# A nanobody against MoaE

A tryptophan with two others nearby marks this site on MoaE, a molybdenum cofactor biosynthesis protein from a Nitrososphaerales archaeon. All structures and binding effects here are computed estimates, and none has been tested by experiment.

Target sequence: MIESGIYDKGRIKIASVISDLLSNLPKDAGALMLFIGVVREVGKGDKKVRKLEIESYDEHANSAIKKISDEIRNKYELSLARIYHFKGSFNVGEPLVLVIVVGKSRKQAYPALQEAIERYKKEPAMWKKEVYIDGSWAWIGD

Starting nanobody (VHH): EVQLVESGGGLVQAGGSLRLSCVASGITFIDNVLAWYRQPPGNERDWVATIFRRRTFYADSVKGRFTVSRDNAKNTLYLQMNSLEPEDTATYYCWDYARKIWGQGTLVTVSS

A model of the two together, with the target as the first chain:
Amino acid sequence: MIESGIYDKGRIKIASVISDLLSNLPKDAGALMLFIGVVREVGKGDKKVRKLEIESYDEHANSAIKKISDEIRNKYELSLARIYHFKGSFNVGEPLVLVIVVGKSRKQAYPALQEAIERYKKEPAMWKKEVYIDGSWAWIGD
Amino acid sequence: EVQLVESGGGLVQAGGSLRLSCVASGITFIDNVLAWYRQPPGNERDWVATIFRRRTFYADSVKGRFTVSRDNAKNTLYLQMNSLEPEDTATYYCWDYARKIWGQGTLVTVSS
């Protein structure tokens, strides 16, 4: 299974990842949770989004994302934890990130997913620029 | 027009400290992604550190020794470099991610 990390847009086929996961799900799995972040149509200040640009320092971002997924898998005793973040230029509705957690029950999976989402937004060296139809732009996220 | 000007470089002994400054003009300080890069002699430009709002990020080679910060009132980006090593010898540049502009660079030489 592909390692957690940051990938150029189009490098990871989300549908294939999910299909392969379901075909090889651990026998003791009781909960599989997914989060897919997507480009929204209405952005900061109610402006209409034309595109989202995501840049990173890849070496740092890969290491940080891999560390997050490994730490979460261990902390919550998960069978699997994966974070695939994408970079490049994205149109409205396109996916930016896939987070996967697999645990014995929702008791482990739910808090694990929440922590994964909170950490991937802050710890990797990456930044997101929303570009609006009117030609203006803003950096988004915290 | 947007300009970035680095200063504070010089010759320093190994184990010493140095503070670099990058003064920006024409940039709205608060909502910008700014970084330090360095180019060792005869090598490519390497990422050092980035600051965005309250978040800071560091290359592994400088983590724990270097600190990036900014002063909104002075429209200035800083790089505090402690425990300097000869391999830190390079020309240091600031970089504006939004506008894709470099500063002129400031040379840091760390003698052994």
């Amino acid at each position: 299974m592909i390692e957690s990390g940051i990938y150029d847009k189009g490098r990871i086929k989300i549908a294939s990842v999910i299909s392969d996961l379901l075909s090889n799900l651990p026998k003791d799995a009781g909960a599989l949770m997914l989060f897919i972040g997507v480009v929204r149509e209405v952005g900061k200040g109610d402006k209409k989004v034309r595109k989202l640009e995501i840049e990173s320092y890849d070496e740092h971002a890969n290491s940080a994302i891999k560390k997050i997924s490994d730490e979460i898998r261990n902390k919550y005793e998960l069978s699997l934890a994966r974070i695939y973040h994408f970079k490049g230029s994205f149109n409205v509705g396109e996916p930016l990130v896939l987070v996967i957690v697999v645990g014995k029950s929702r008791k482990q999976a739910y808090p694990a997913l929440q922590e994964a989402i909170e950490r991937y937004k802050k710890e990797p060296a990456m930044w997101k620029k929303e570009v609006y139809i009117d030609g203006s732009w803003a950096w988004i996220g915290d | 027009e947007v300009q970035l000007v680095e200063s504070g470089g010089g010759l320093v002994q190994a184990g010493g400290s140095l503070r670099l400054s990058c003064v920006a003009s024409g940039i709205t300080f608060i909502d910008n992604v700014l970084a330090w890069y360095r180019q060792p002699p005869g090598n490519e430009r390497d990422w050092v550190a980035t600051i965005f709002r309250r978040r800071t990020f560091y290359a592994d080679s400088v983590k724990g020794r270097f600190t990036v910060s900014r002063d909104n009132a002075k429209n200035t980006l800083y790089l505090q470099m402690n425990s300097l090593e000869p391999e830190d010898t390079a020309t240091y540049y600031c970089w504006d991610y939004a506008r894709k502009i470099w500063g002129q660079g400031t040379l840091v030489t760390v003698s052994s």

Numbering runs sequentially along each chain and follows no antibody scheme. Every replacement is in the binder, and each candidate is compared with the parent, the best design so far.

## The aromatic contacts

Q: F52Y with F57K would impair recognition of the target. True?

A: True, recognition is predicted to suffer. In the binder's CDR2, Phe52 rests on target Trp139, and Phe57 on target Pro124 and Ala125. The candidate has no reliable modelled pose. A charged lysine may suit that nonpolar patch poorly, but the hydroxyl added at 52 could also matter.

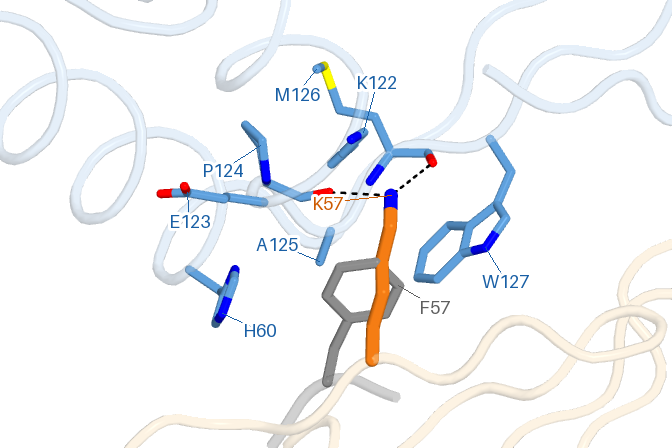
F57K beside target Lys122, Pro124 and Ala125, with the old side chain gray, the new one orange and target residues blue. These views use one predicted model apiece and draw its polar contacts as dashes; a bond that most other predictions lack is treated as absent in the text.

Q: Does the V33L and Y97D variant outperform the parent at binding?

A: No, it is predicted to underperform. Binder Val33 in CDR1 and Tyr97 in CDR3 both lie against target Trp127 and Trp139, and the candidate cannot be placed with confidence. Leucine might crowd these rings, while aspartate offers them little nonpolar surface. Neither effect is isolated.

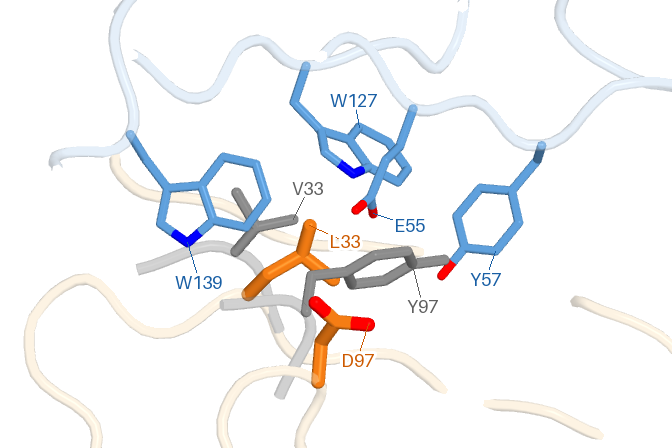
Y97D and V33L with target Glu55, Tyr57, Trp127 and Trp139.

## The rim and the CDR2 loop

Q: If D31E is introduced, what happens to binding?

A: Predicted binding stays put. Binder Asp31 in CDR1 only grazes target Lys44, Trp137 and Trp139. The longer glutamate grazes just Trp139, while binder Phe52 picks up target Ile140. Keeping the same charge at so marginal a position seems to matter little, and the parent stays.

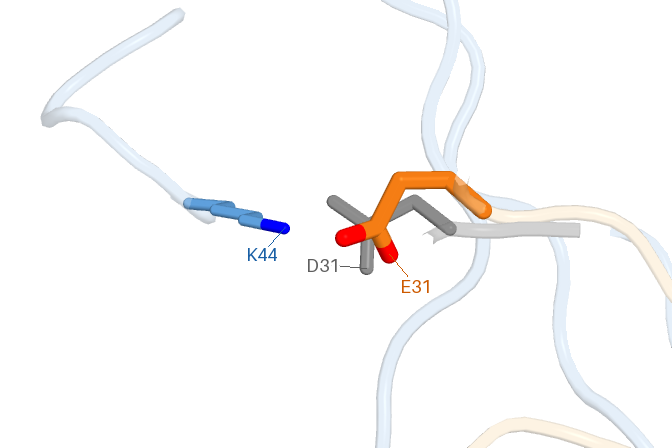
D31E near target Lys44.

Q: Do F57S, Y97M and R99L together weaken or strengthen binding?

A: Neither; it is modelled as steady. Binder Ser57 keeps target Ala125 but gives up Pro124. Met97 retains both of tyrosine's tryptophan contacts and reaches target Glu55, suggesting that a flexible nonpolar chain can stand in for the ring. CDR3 position 99 skims target Trp137 as either arginine or leucine. Binder Arg53 loses its hydrogen bond to the target's Trp139 backbone. Nothing is carried forward.

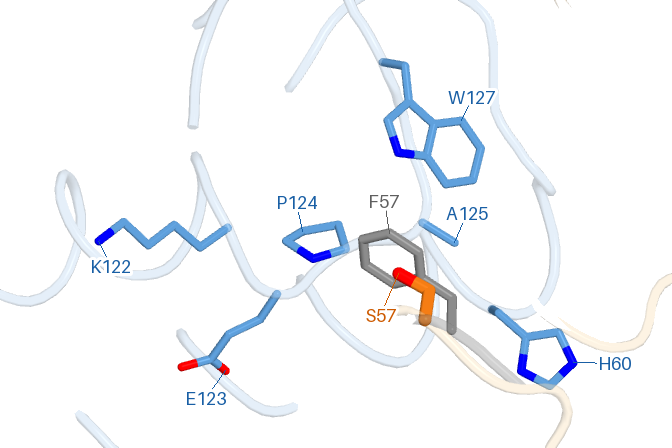
F57S with target His60, Pro124 and Ala125.

Q: D31E with R53F would impair recognition. True?

A: Not true; predicted recognition holds level, and the parent stays. Binder Arg53 in CDR2 forms a salt bridge with target Asp142 and hydrogen bonds to the backbone of Trp139 and Gly141, but sits near the like charge of Lys44. Phe53 instead lies against target Trp139, Ile140 and Gly141, and binder Phe52 gains contact with Trp127, Ile140 and Gly141. Glu31 makes no lasting contact. Nonpolar packing may make up for the lost polar bonds.

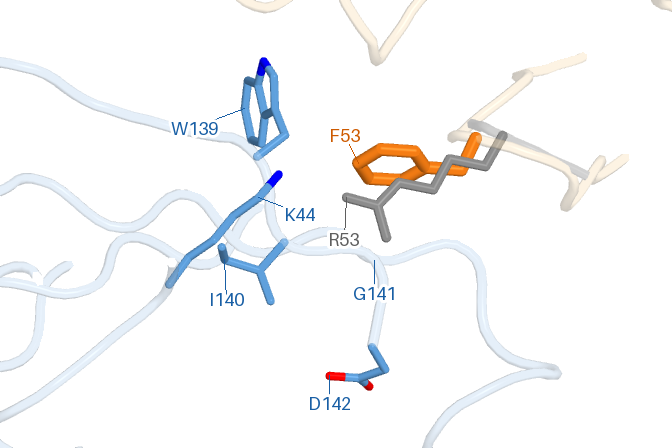
R53F with target Lys44, Trp139, Ile140, Gly141 and Asp142.

## The target's Pro124 loop

Q: Does the F57L and R99K variant bind better than the parent?

A: No, it is expected to do worse, and no dependable pose emerges. Binder Arg99 only brushes target Trp137, and lysine keeps its charge. Suspicion therefore falls on Leu57, whose branched shape may fit target Pro124 and Ala125 less well than a flat ring, though it is not tested alone.

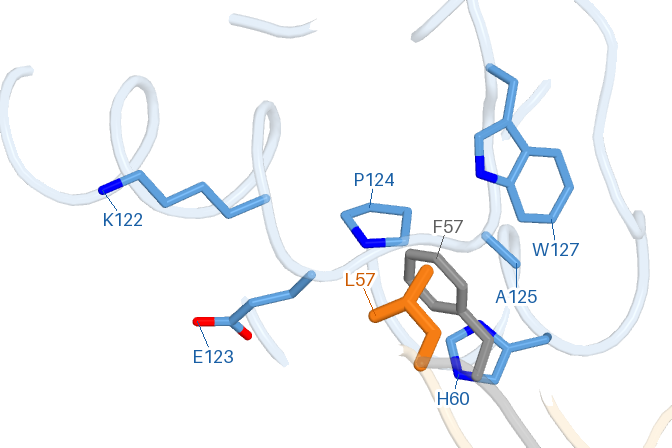
F57L with target Lys122, Pro124 and Ala125.

Q: What happens to binding with F57R and Y58N?

A: Predicted binding decreases. In CDR2, the binder loses the ring that covers target Pro124 and Ala125, along with Tyr58, which lightly touches target His60. The pose becomes uncertain. Arginine might be repelled by target Lys122, but the contacts cannot establish this.

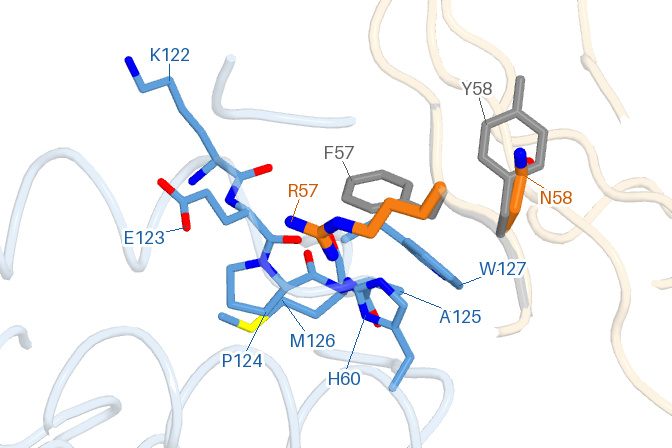
F57R and Y58N, laid onto the earlier design's pose, near target His60, Lys122 and Pro124.

Q: Does F57Y with Y97D weaken or strengthen binding?

A: Neither, by prediction, so the parent remains. Binder Tyr57 keeps target Pro124 and Ala125, adds His60, and hydrogen bonds to the backbone of Lys122 and Pro124. Binder Asp97 gives up the packing on target Trp127 and Trp139 and sits near Glu55, another negative charge. A gain at 57 plausibly cancels a loss at 97.

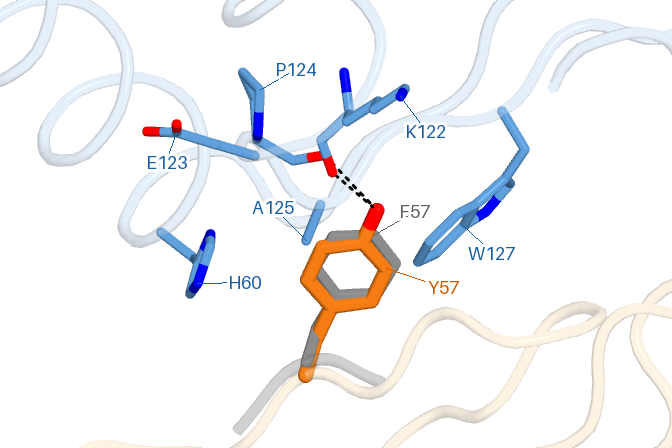
F57Y with target His60, Lys122, Pro124 and Ala125.

## CDR1 and CDR2 against the strands and loop

Q: F52V would impair recognition. True?

A: Not true; computed recognition is about the same, and the parent stays. Binder position 52 trades target Trp139 for Trp127, and binder Arg53 loses its hydrogen bond to the Trp139 backbone. A smaller nonpolar side chain apparently serves as well as the ring.

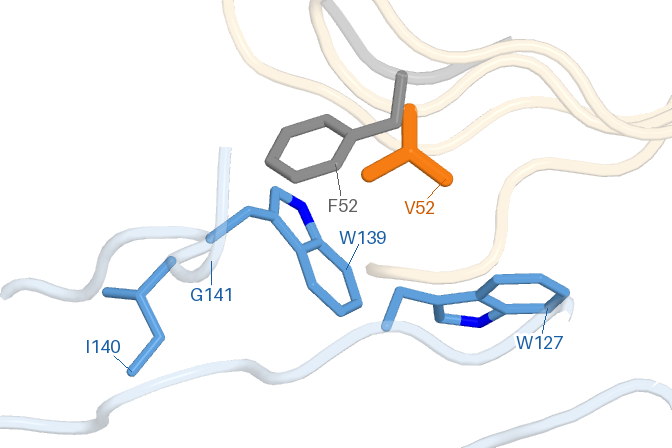
F52V with target Trp127, Trp139, Ile140 and Gly141.

Q: Does the N32Q variant outperform the parent?

A: Yes, it is predicted to bind better and becomes the parent. Binder Asn32 in CDR1 just reaches target Trp139, and the longer glutamine also brushes Trp137. Elsewhere, binder Phe52 now packs against target Ile140, and Arg99 against Trp137. Since glutamine's own contacts are light, the benefit may come from settling nearby loops.

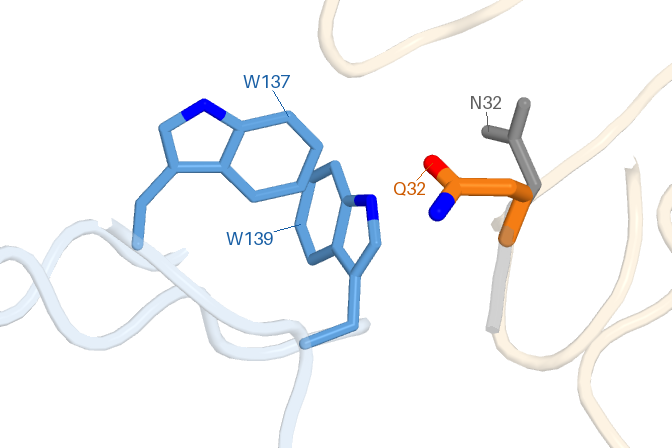
N32Q with target Trp137 and Trp139.

Q: If T50A, F57M and K100F go in together, what happens to binding?

A: Predicted binding drops sharply, with no trustworthy pose. In the parent, CDR2 Thr50 touches target Trp127, Phe57 covers Pro124, Ala125 and Trp127, and CDR3 Lys100 forms a salt bridge with target Glu55. The candidate shrinks the first, removes the ring from the second and neutralizes the third. Any of these could contribute.

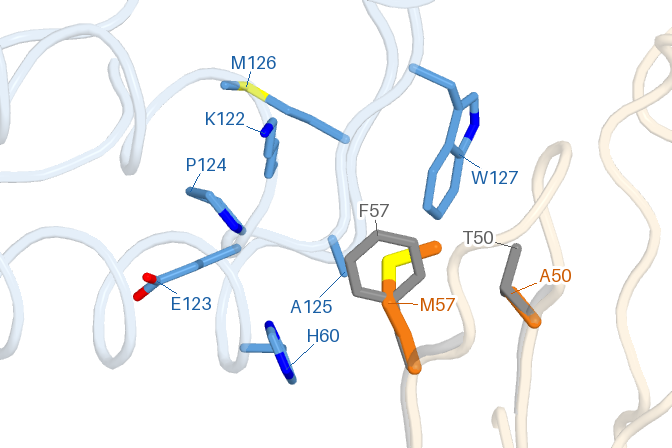
F57M and T50A, laid onto the earlier design's pose, with target Pro124, Ala125 and Trp127.

Q: Do D31E, F52V and F57Y together weaken or strengthen binding?

A: They strengthen it in the model, and all three join the parent. Binder position 31 still only grazes target Lys44 and Trp139. Val52 moves from target Trp139 and Ile140 to Trp127, and binder Arg99 loses its packing on Trp137. Binder Tyr57 leaves Trp127 but spans target His60, Glu123, Pro124 and Ala125, with hydrogen bonds to the Lys122 and Pro124 backbone. D31E and F52V were each neutral on the starting design, so tyrosine is the likeliest contributor, though it is never isolated.

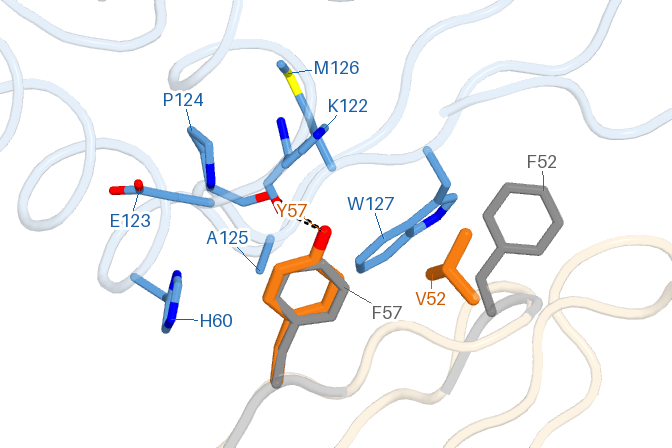
F57Y and F52V with target His60, Lys122, Pro124, Ala125 and Trp127.

## CDR3 and the tryptophan face

Q: Y57L with Y97R would impair recognition. True?

A: True, and the predicted loss is large, with no convincing pose. Leucine at binder position 57 lacks both the ring and the hydroxyl that engage the target's Pro124 loop. Arginine at 97 brings a long, charged chain to where tyrosine meets target Trp127 and Trp139. Their shares of the loss cannot be separated.

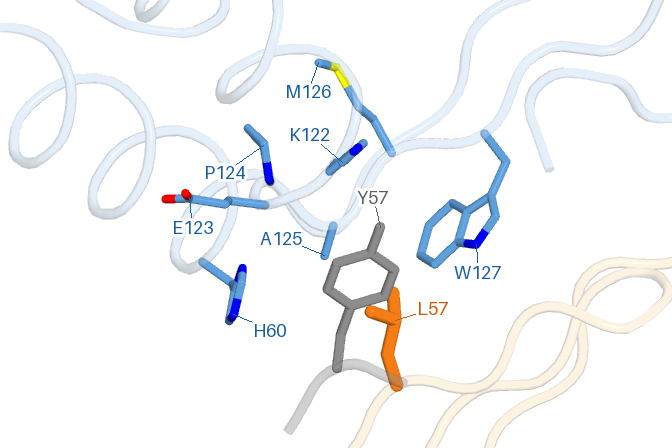
Y57L with target His60, Lys122, Glu123, Pro124 and Ala125.

Q: Does the T50I and A98G variant outperform the parent?

A: Yes, by a wide predicted margin, and both replacements are kept. Binder Ile50 meets target Trp127 as threonine does, but with a larger, wholly nonpolar side chain. In CDR3, Ala98 presses on target Trp137 and Trp139, whereas Gly98 only skims them and Lys129. Binder Arg53 gains packing on target Trp139 and Ile140, while Lys100 loses its salt bridge to Glu55. Better coverage of Trp127, a more adaptable CDR3, or both could explain the gain.

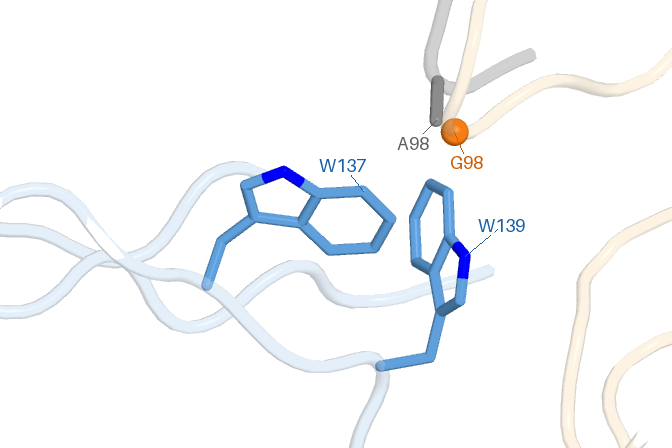
A98G with target Trp137 and Trp139.

Q: What happens to binding when F29V and Y97T are introduced?

A: Predicted binding increases, and both are carried forward. Binder position 29 in CDR1 makes no lasting target contact before or after. Thr97 keeps target Trp127 and Trp139 with less bulk than tyrosine. The binder's Gly98 backbone now hydrogen bonds to target Lys129 and the Lys100 bridge to Glu55 returns, although binder Arg55 loses a salt bridge with target Asp142. The smaller residue may let CDR3 seat better, but an indirect effect of Val29 remains possible.

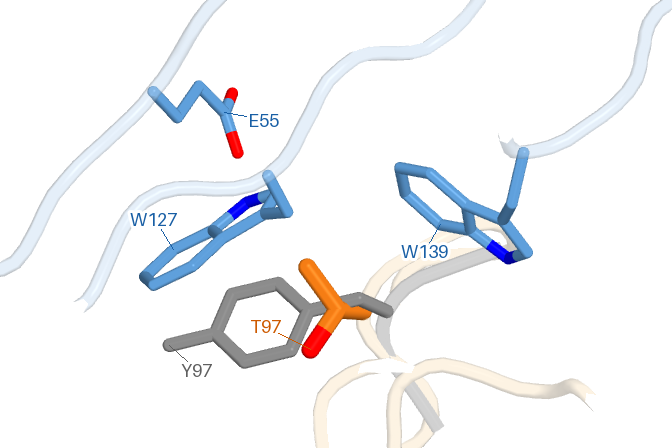
Y97T with target Glu55, Trp127 and Trp139.

## The whole interface

The best design overall carries F29V, D31E, N32Q, T50I, F52V, F57Y, Y97T and A98G. It is predicted to bind far better than the start, with a confidently modelled interface.

Final sequence: EVQLVESGGGLVQAGGSLRLSCVASGITVIEQVLAWYRQPPGNERDWVAIIVRRRTYYADSVKGRFTVSRDNAKNTLYLQMNSLEPEDTATYYCWDTGRKIWGQGTLVTVSS

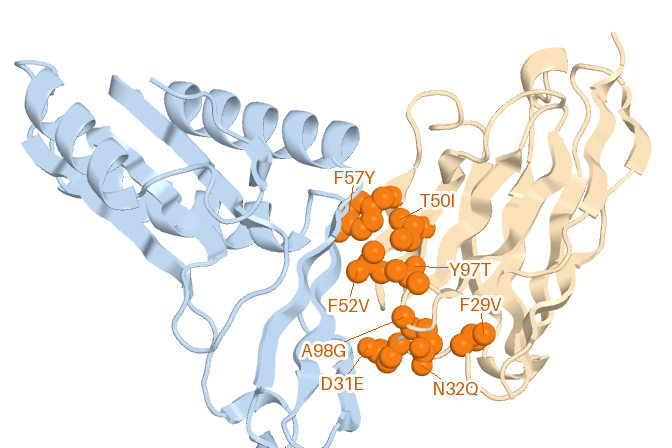
The final complex, with the target pale blue, the binder pale orange and side chains that differ from the start as orange spheres.

The predictions favor compact, uncharged side chains against target Trp127 and Trp139: binder Val33 and Thr97 touch both, while Ile50 and Val52 cover Trp127. At binder position 57 they favor tyrosine, which packs along the Pro124 loop and hydrogen bonds to its backbone. Framework Tyr37 and Trp47 meet the target's own Tyr57.

Around this core, the favored design has glutamine at 32, glycine at 98 with its backbone bonded to target Lys129, and Lys100 paired with target Glu55. Binder arginines 53 to 55 bond to the backbone of target Gly141 and Asp142, though phenylalanine is tolerated at 53.

The predictions argue against charge at binder position 97, and against lysine, arginine, leucine or methionine at 57. Those replacements always come with others, so the warnings remain inferences.